# Shaping a minibinder against single-stranded DNA-binding protein

The target is a bacterial single-stranded DNA-binding protein.

Target sequence: MNFNKVVLVGRVATDPEMRSTPAGQSVCTFRLATNRIWTEKDSGQKKEKTEYHNIVLWRRLAEIASQFLTKGSLVLIEGRLETKSWQDSSGNRRFRTEVVGQIMQLGPRAAGKTPPSPKEKEAPQEDIPIIEEKSEIEEKPEEEINIKDIPF

Starting minibinder: DHYLRREIRKTQREIREVERKIRANRRDFKRLVARYQRAYHASDSPREKARIKNEFEAEGEGYKGKHDNLEFELIGLYFEELDLKFELANQ

Computed backbone of the complex, before any changes:
């Protein structure tokens, strides 16, 4: 029995960067910030801690994120955790945990100075766009290595 | 500054190296497929055809594993470059 799911709601901390891998797949990477706020018992002071998450989006999600997300954007990401380790050129063991996105919801645009287009009369409401067309979660890129499907 | 720019260039070189390895692994896999397909079609025996396909699947798993590891390494390098560029911009 296995289950690997994470859900994060936060603000984009770095502008998303979209790239094309050598396999021809679109990938988009960015950091997502989530805040935890509490009152410290002994002092009564408000405390805050920010956690940064490494977000990886593939294919259509990558393209949409690169179009619509910028630093400061509110976004919901559902995905899975992936961790790998490797040895760098100095011989040190390195590792990184990433959230591989499966579902993304764009938050209302925080358009403090961004003038709303007059022809776009719809004020952002509670209706947050859900971007999961094809809801094919964790679909491998189509040009990946697939042993079982090779025709003979 | 010199340290950050040097580290960015180092990371970019590592990205190119990993990209090269991914391309090579994909080319080698395509050659593997072609070789086994030729052997399969040249065989006269259903038993031999099944054996050839089983050998292909066993050997092919190595190429799949290598691809997945290299791709994960590549994404890690993308994040490393992102961090370094962010630090440089905040100098």

Every structure and binding outcome here is computed rather than measured.

## Helix 2 and the target's strands

In which direction does Y78L+L82Y push binding?

Result: Downward, in the prediction, so the starting design remains the template, the best design so far. On binder helix 2, Tyr78 lies against target Arg19 and Val27, whereas leucine reaches only Arg19. Tyr82 trades leucine's contact with target Glu17 for Thr14 and a hydrogen bond to the Asp15 backbone. Lost reach at 78 or added bulk at 82 could be responsible.

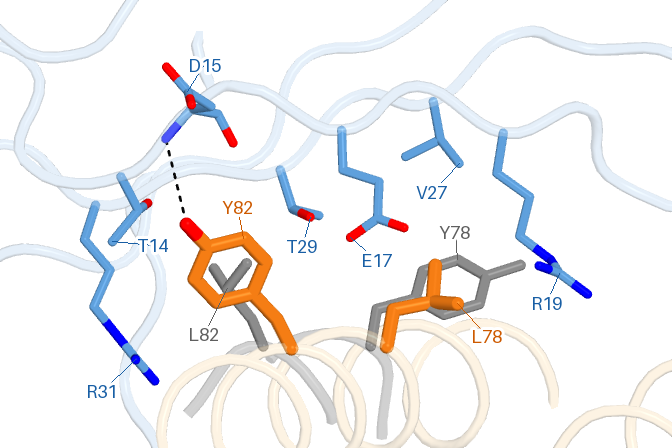
Y78L+L82Y, with old side chains gray, new ones orange, and target residues including Thr14, Asp15, Arg19 and Val27 blue. Only one of the repeated predictions is pictured each time, with dashes for its possible hydrogen bonds; some don't hold up in repeat predictions, and the text doesn't count them.

Before we order K53F+L82V, does it hurt binding?

Result: No, it is predicted to be essentially neutral, and the template stays. Early in helix 2, Phe53 settles against target Phe152, which lysine only grazes. Val82 exchanges target Glu17 for Thr14, and binder Phe72 picks up target Trp86. The new nonpolar contacts bring no net benefit.

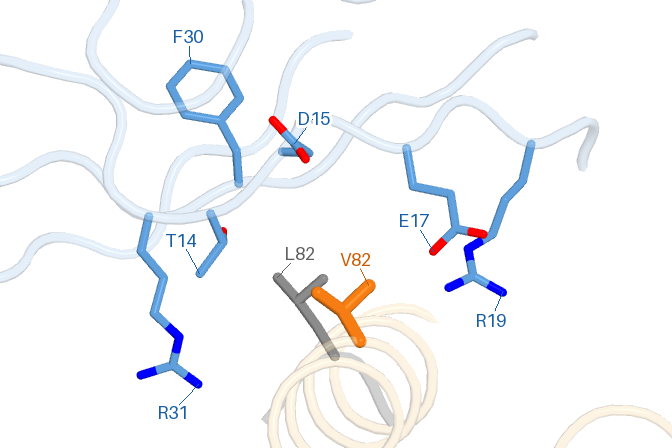
L82V beside target Thr14 and Glu17.

Is Y78M+F86Y worth synthesizing if we want tighter binding?

Result: Probably not, as modelled binding looks unchanged. Met78 keeps target Arg19 and Val27 and adds Thr29, which suggests that a long, flexible side chain can stand in for the ring. Near the end of helix 2, Tyr86 largely loses phenylalanine's contact with target Thr14. Target Arg19 switches its salt bridge from binder Glu81 to binder Glu19. Neither substitution is kept.

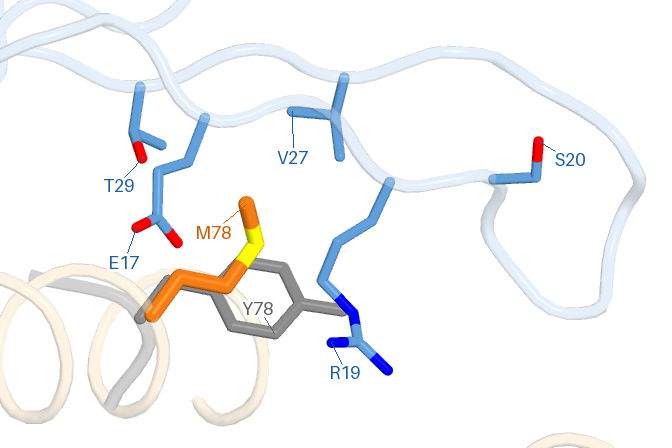
Y78M beside target Arg19, Val27 and Thr29.

In short, what is the expected effect of E81T?

Result: No effect on binding is expected, so Glu81 stays. This helix 2 glutamate forms a salt bridge with target Arg19, while the shorter, neutral threonine hardly reaches the target. The bridge appears dispensable, perhaps because water competes well for exposed charges.

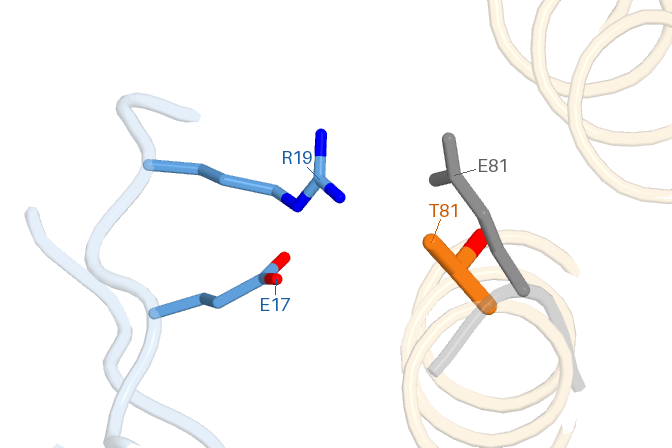
E81T beside target Glu17 and Arg19.

Which way does R23V+I75K move binding?

Result: Predicted binding goes down, and the mutant is set aside. On helix 1, position 23 touches target Pro22 as either arginine or valine. On helix 2, Ile75 covers target Val27, Val56 and Trp58, but lysine leaves them for a salt bridge with target Glu98. Uncovering that hydrophobic patch is the likelier cost, although neither substitution is tested alone.

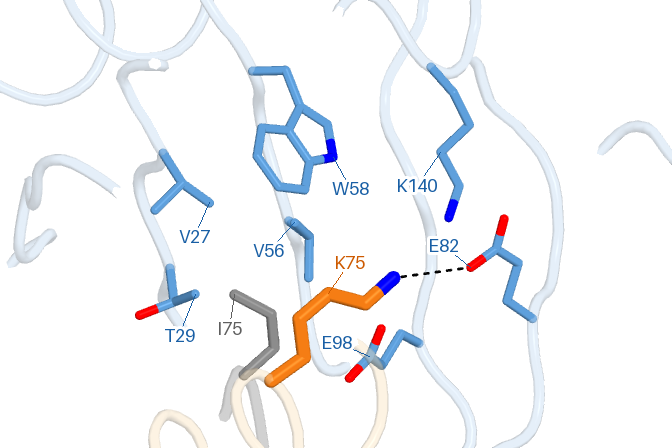
I75K among target Val27, Val56, Trp58 and Glu98.

## The target's tail and the start of helix 1

Would Y40W+E57K hurt binding if we ordered it?

Result: No, it computes as neutral and is not carried forward. Trp40 on helix 1 rests on target Phe152, as tyrosine does. Lys57 on helix 2 keeps target Ile147 but gives up glutamate's salt bridge with target Lys148. Binder Arg26 and Lys53 gain contact with target Glu144 and Phe152, respectively. The bridge may matter little, or these gains may offset it.

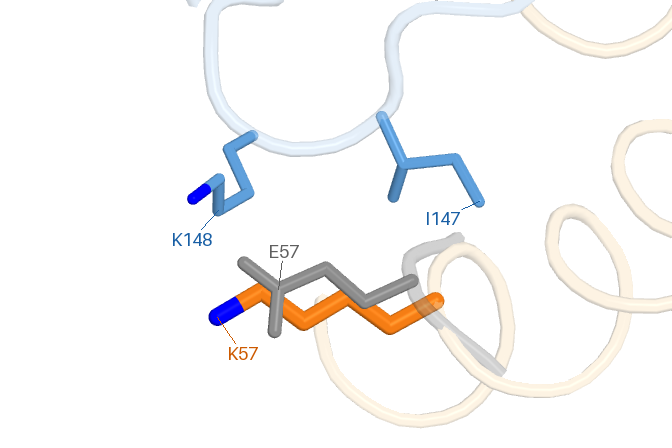
E57K beside target Ile147 and Lys148.

Should we make K10Q in pursuit of tighter binding?

Result: Probably not, since predicted binding is about the same. Neither lysine nor glutamine holds a lasting target contact from this spot early in helix 1. Binder Leu82 loses touch with target Glu17 at no evident cost, and the template stands.

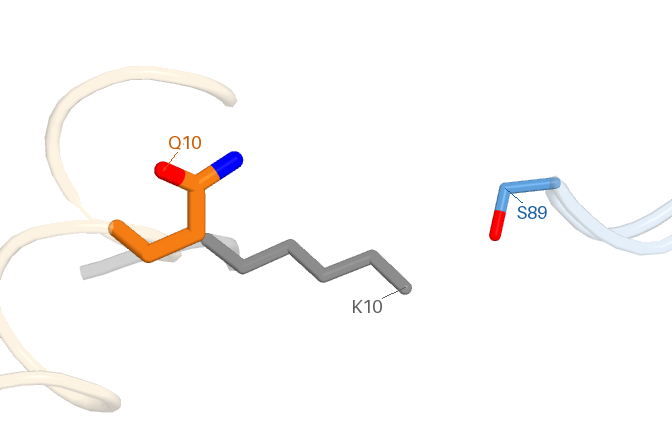
K10Q shown with target Ser89.

## The middle and far end of helix 2

What effect should we expect from L82I+F86N?

Result: It is expected to enhance binding, and this mutant becomes the template. Where Leu82 meets only target Glu17, isoleucine, which branches closer to the backbone, also meets Thr14 and Thr29. Asn86 replaces a ring lying on target Thr14 with an amide that hydrogen-bonds to target Lys71. Nearby, binder Phe72 gains target Trp86, and binder Phe79 trades target Glu98 for Phe30. A snugger fit at 82, a polar partner at 86, or both may explain the gain.

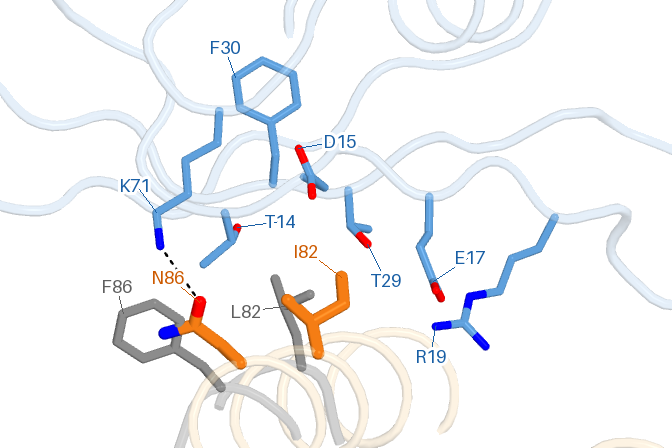
L82I+F86N among target Thr14, Glu17, Thr29 and Lys71.

In which direction does F72N push binding?

Result: Upward, by prediction, and Asn72 joins the template. Midway along helix 2, both residues touch target Lys84 and Trp86 and hydrogen-bond through their own backbone to target Arg96. Asparagine gives up the ring's packing against target Arg96 and Glu98 but bonds to the backbone of target Ser85.

Its neighbours also engage: binder Asn69 and Glu73 reach target Trp86, and Asn69 bonds to the target's Gln87 backbone. Binder Glu71 and Ile82 lose target Trp58 and Thr14, respectively. This lone substitution earns the credit, plausibly because a small polar side chain lets the helix settle against the target strand.

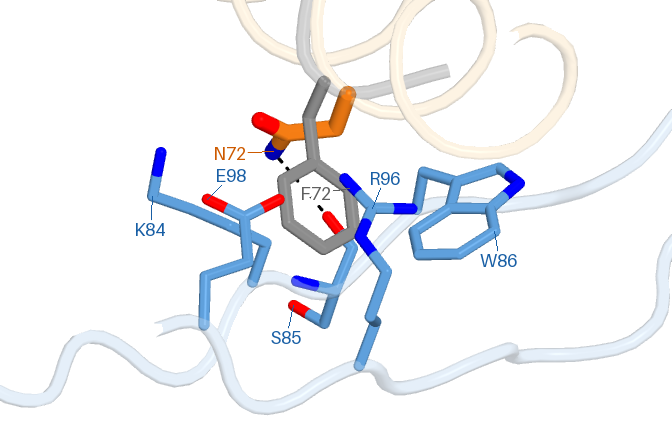
F72N beside target Lys84, Ser85, Trp86 and Arg96.

Before E57Y+N72L goes on the order sheet, does it hurt binding?

Result: Yes, predicted binding suffers greatly, and we keep the template. Tyr57 retains target Ile147, and binder Lys53 gains target Phe152. Leu72 still touches target Lys84 and Trp86 but cannot hydrogen-bond to the Ser85 backbone. Leucine is close to asparagine in size, so polarity at 72 probably matters, though Tyr57 may share the blame.

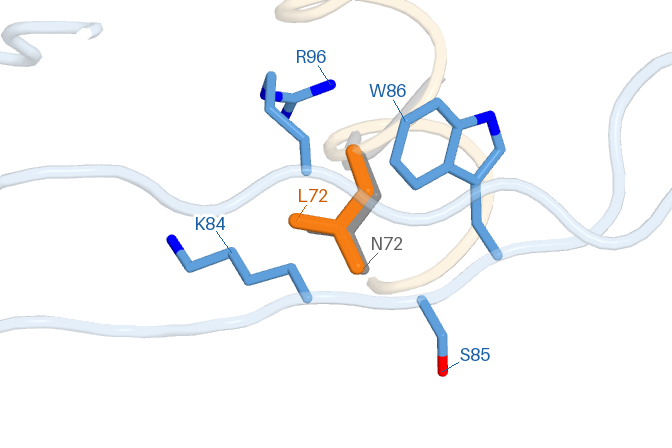
N72L beside target Lys84, Ser85 and Trp86.

Is D83E worth synthesizing for a tighter complex?

Result: Probably not, with computed binding unchanged. Either acid at this helix 2 position forms a salt bridge with target Arg31, whose flexible side chain presumably accommodates the extra length. Asp83 stays.

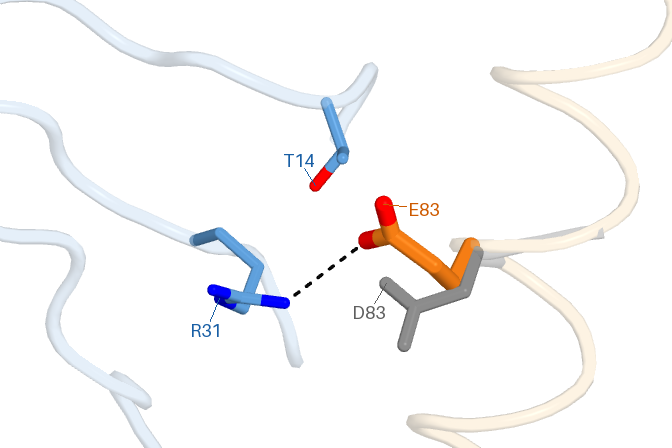
D83E beside target Thr14 and Arg31.

Briefly, what should H67N do to binding?

Result: It is expected to have no effect. Histidine and asparagine both lean from helix 2 onto Ile145 in the target's tail, and in the mutant binder Lys64 touches it too. The smaller polar residue seems an adequate substitute, but His67 remains in the template.

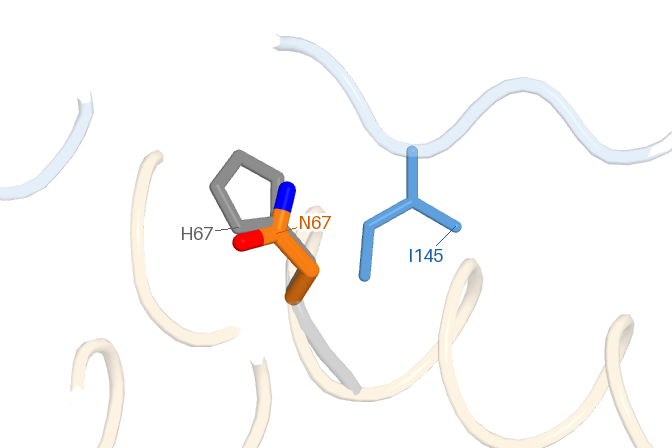
H67N beside target Ile145.

Which way does E71I+G76E send binding?

Result: Upward in the model, making this mutant the template. Glu71 only skims target Trp58, whereas isoleucine sits against target Thr21. Gly76 has no side chain and scarcely meets target Arg96, but glutamate lies along target Trp86 and forms salt bridges with Arg94 and Arg96. An acid suits that basic patch, though its share of the gain cannot be separated from that of Ile71.

Elsewhere, binder Arg26 bonds to the target's Glu144 backbone, and binder Tyr78 reaches target Thr29. Binder Asn72 loses its bond to target Ser85, so that particular bond seems not to be essential.

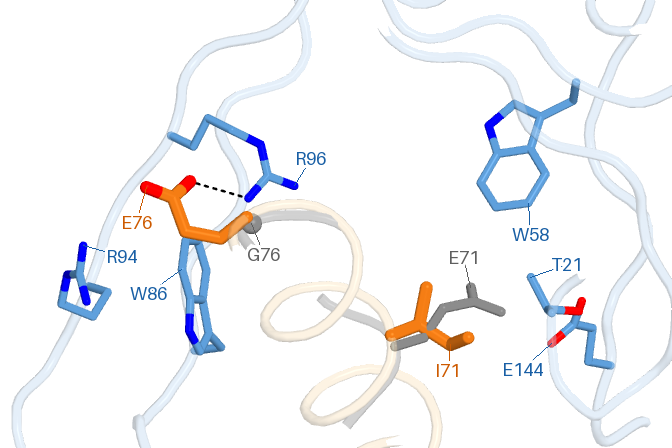
E71I+G76E among target Thr21, Trp58, Trp86, Arg94 and Arg96.

## Both helices along the target's tail

If we order H67L+E73S, do we hurt binding?

Result: Yes, binding is predicted to suffer, so neither substitution is kept. In this template His67 hydrogen-bonds to target Glu144; leucine still touches Glu144 and Ile145 but cannot make that bond. Ser73 stays on target Trp86, like glutamate. Binder Arg26 also loses its bond to target Glu144, and binder Glu61 and Lys64 leave target Ile147. A looser hold on the tail may explain the decline, even though Lys64 shifts to target Ile145 and binder Asn72 regains target Ser85.

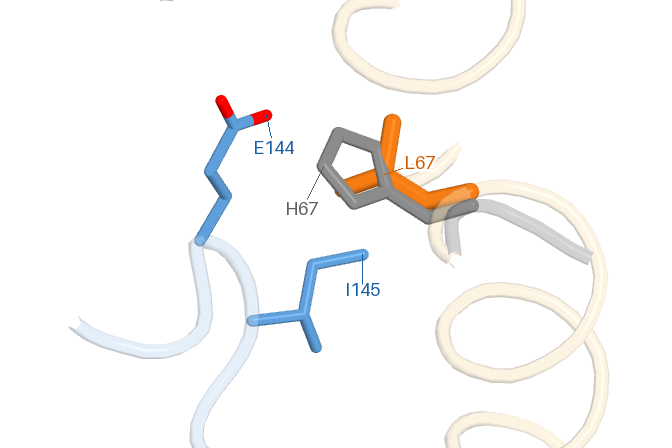
H67L beside target Glu144 and Ile145.

Does F29A+E80D merit synthesis if the goal is tighter binding?

Result: No, it is predicted to bind worse, and the template stands. Phe29 on helix 1 presses against target Ile145 and Ile147, which alanine cannot reach. Binder Tyr36 and Gln37 also lose target Phe152, and binder Arg26 loses its bond to target Glu144. On helix 2, Asp80 forfeits only a glancing contact with target Arg94, so the missing ring is the likelier cause.

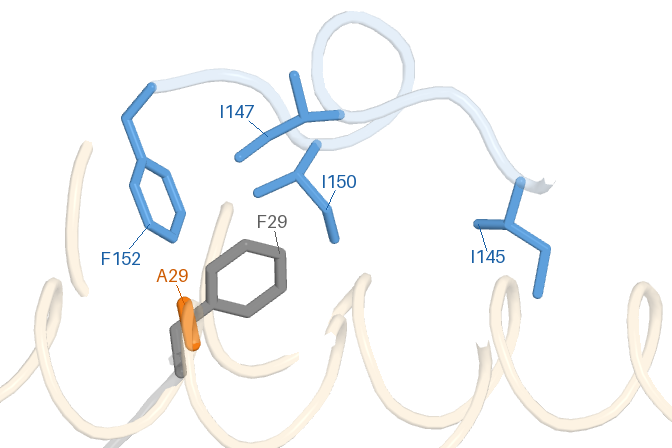
F29A with target Ile145, Ile147, Ile150 and Phe152.

What is the expected effect of H41M+N90Q?

Result: Binding is expected to stay about the same, and the mutant is not adopted. Met41 on helix 1 loses histidine's faint contact with target Phe152, which binder Gln37 also leaves. At the tip of helix 2, Gln90 merely brushes target Lys71, to which asparagine hydrogen-bonds. These peripheral contacts appear to contribute little.

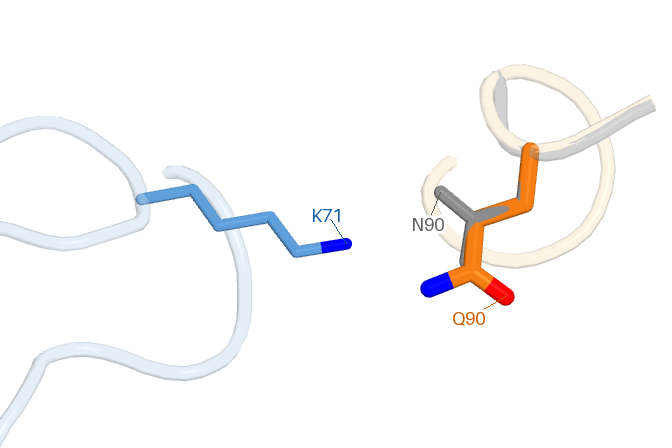
N90Q beside target Lys71.

## The strand-facing side of helix 2 and its rims

In which direction does F79Y+I82N push binding?

Result: Nowhere; predicted binding stays put, as does the template. Tyr79 keeps much of phenylalanine's footprint, losing target Phe30 and Val56 while hydrogen-bonding to target Glu98 and the Ile55 backbone. Asn82 swaps isoleucine's packing against target Glu17, Thr29 and Phe30 for hydrogen bonds to Arg19 and Thr29. Polar groups must shed water to pair up, so the new bonds may only repay that cost and the lost packing.

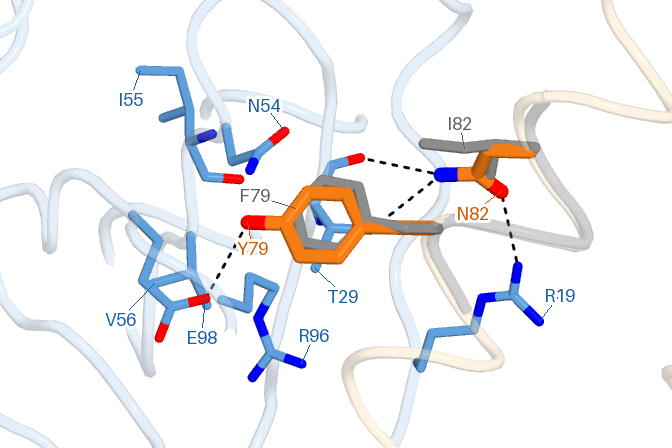
F79Y+I82N among target Arg19, Thr29, Ile55 and Glu98.

Before ordering E73T+K85Y, should we expect it to hurt binding?

Result: Yes, modelled binding suffers, and the template is unchanged. On helix 2, Glu73 lies against target Trp86, which the shorter threonine hardly reaches. Lys85 forms a salt bridge with target Glu17, while tyrosine finds no stable partner. Either loss could matter, and the pair fares worse even though binder Glu81 no longer sits near the like charge of target Glu17.

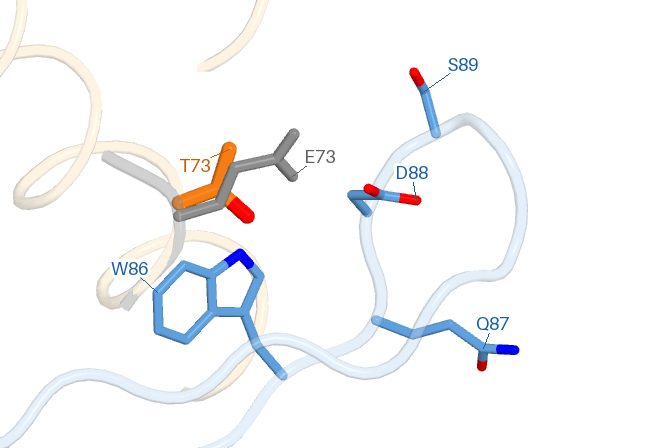
E73T beside target Trp86, Gln87, Asp88 and Ser89.

## The interface as a whole

The best design carries E71I+F72N+G76E+L82I+F86N. It is predicted to bind far better than the start, and its interface is modelled with confidence.

Final sequence: DHYLRREIRKTQREIREVERKIRANRRDFKRLVARYQRAYHASDSPREKARIKNEFEAEGEGYKGKHDNLINELIELYFEEIDLKNELANQ

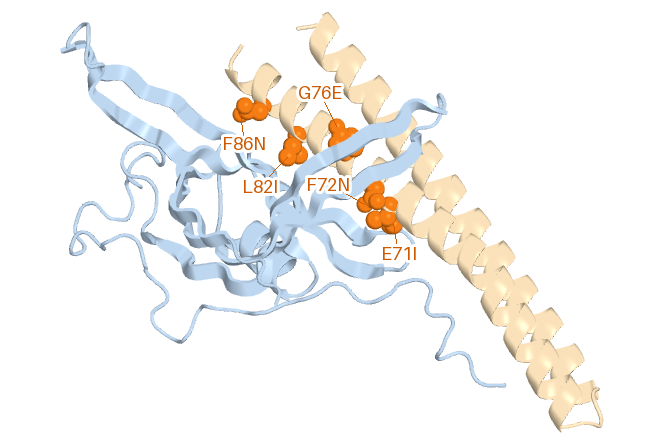
The whole final complex, with the target pale blue, the binder pale orange, and side chains that differ from the start as orange spheres.

What does this target want from a binder? Across its strands, the predictions favor a hydrophobic stripe on helix 2: Ile75 by target Trp58, a long side chain at 78 reaching target Val27, an aromatic ring at 79 by target Asn54, and a compact residue such as isoleucine at 82. Ile71 extends the stripe to target Thr21.

Around that stripe they favor matched polar groups. The clearest case is a small amide at 72 beside target Lys84 and Trp86. An acid at 76 facing target Arg94 and Arg96, and asparagine at 86 facing target Lys71, are each supported as half of a pair of substitutions. Along the target's tail, the predictions favor keeping binder Phe29 against Ile145 and Ile147 and a polar residue at binder position 67 near Glu144, while binder Tyr36, Tyr40 and Phe56 surround target Phe152.

The changes to avoid are inferred from paired substitutions: lysine at 75, leucine at 72 or 67, alanine at 29, a shorter side chain at 78 with a bulky one at 82, and giving up Glu73 together with Lys85. Extra contacts alone often leave predicted binding unchanged. The favored designs keep the target's nonpolar patches covered while giving its nearby polar groups suitable partners.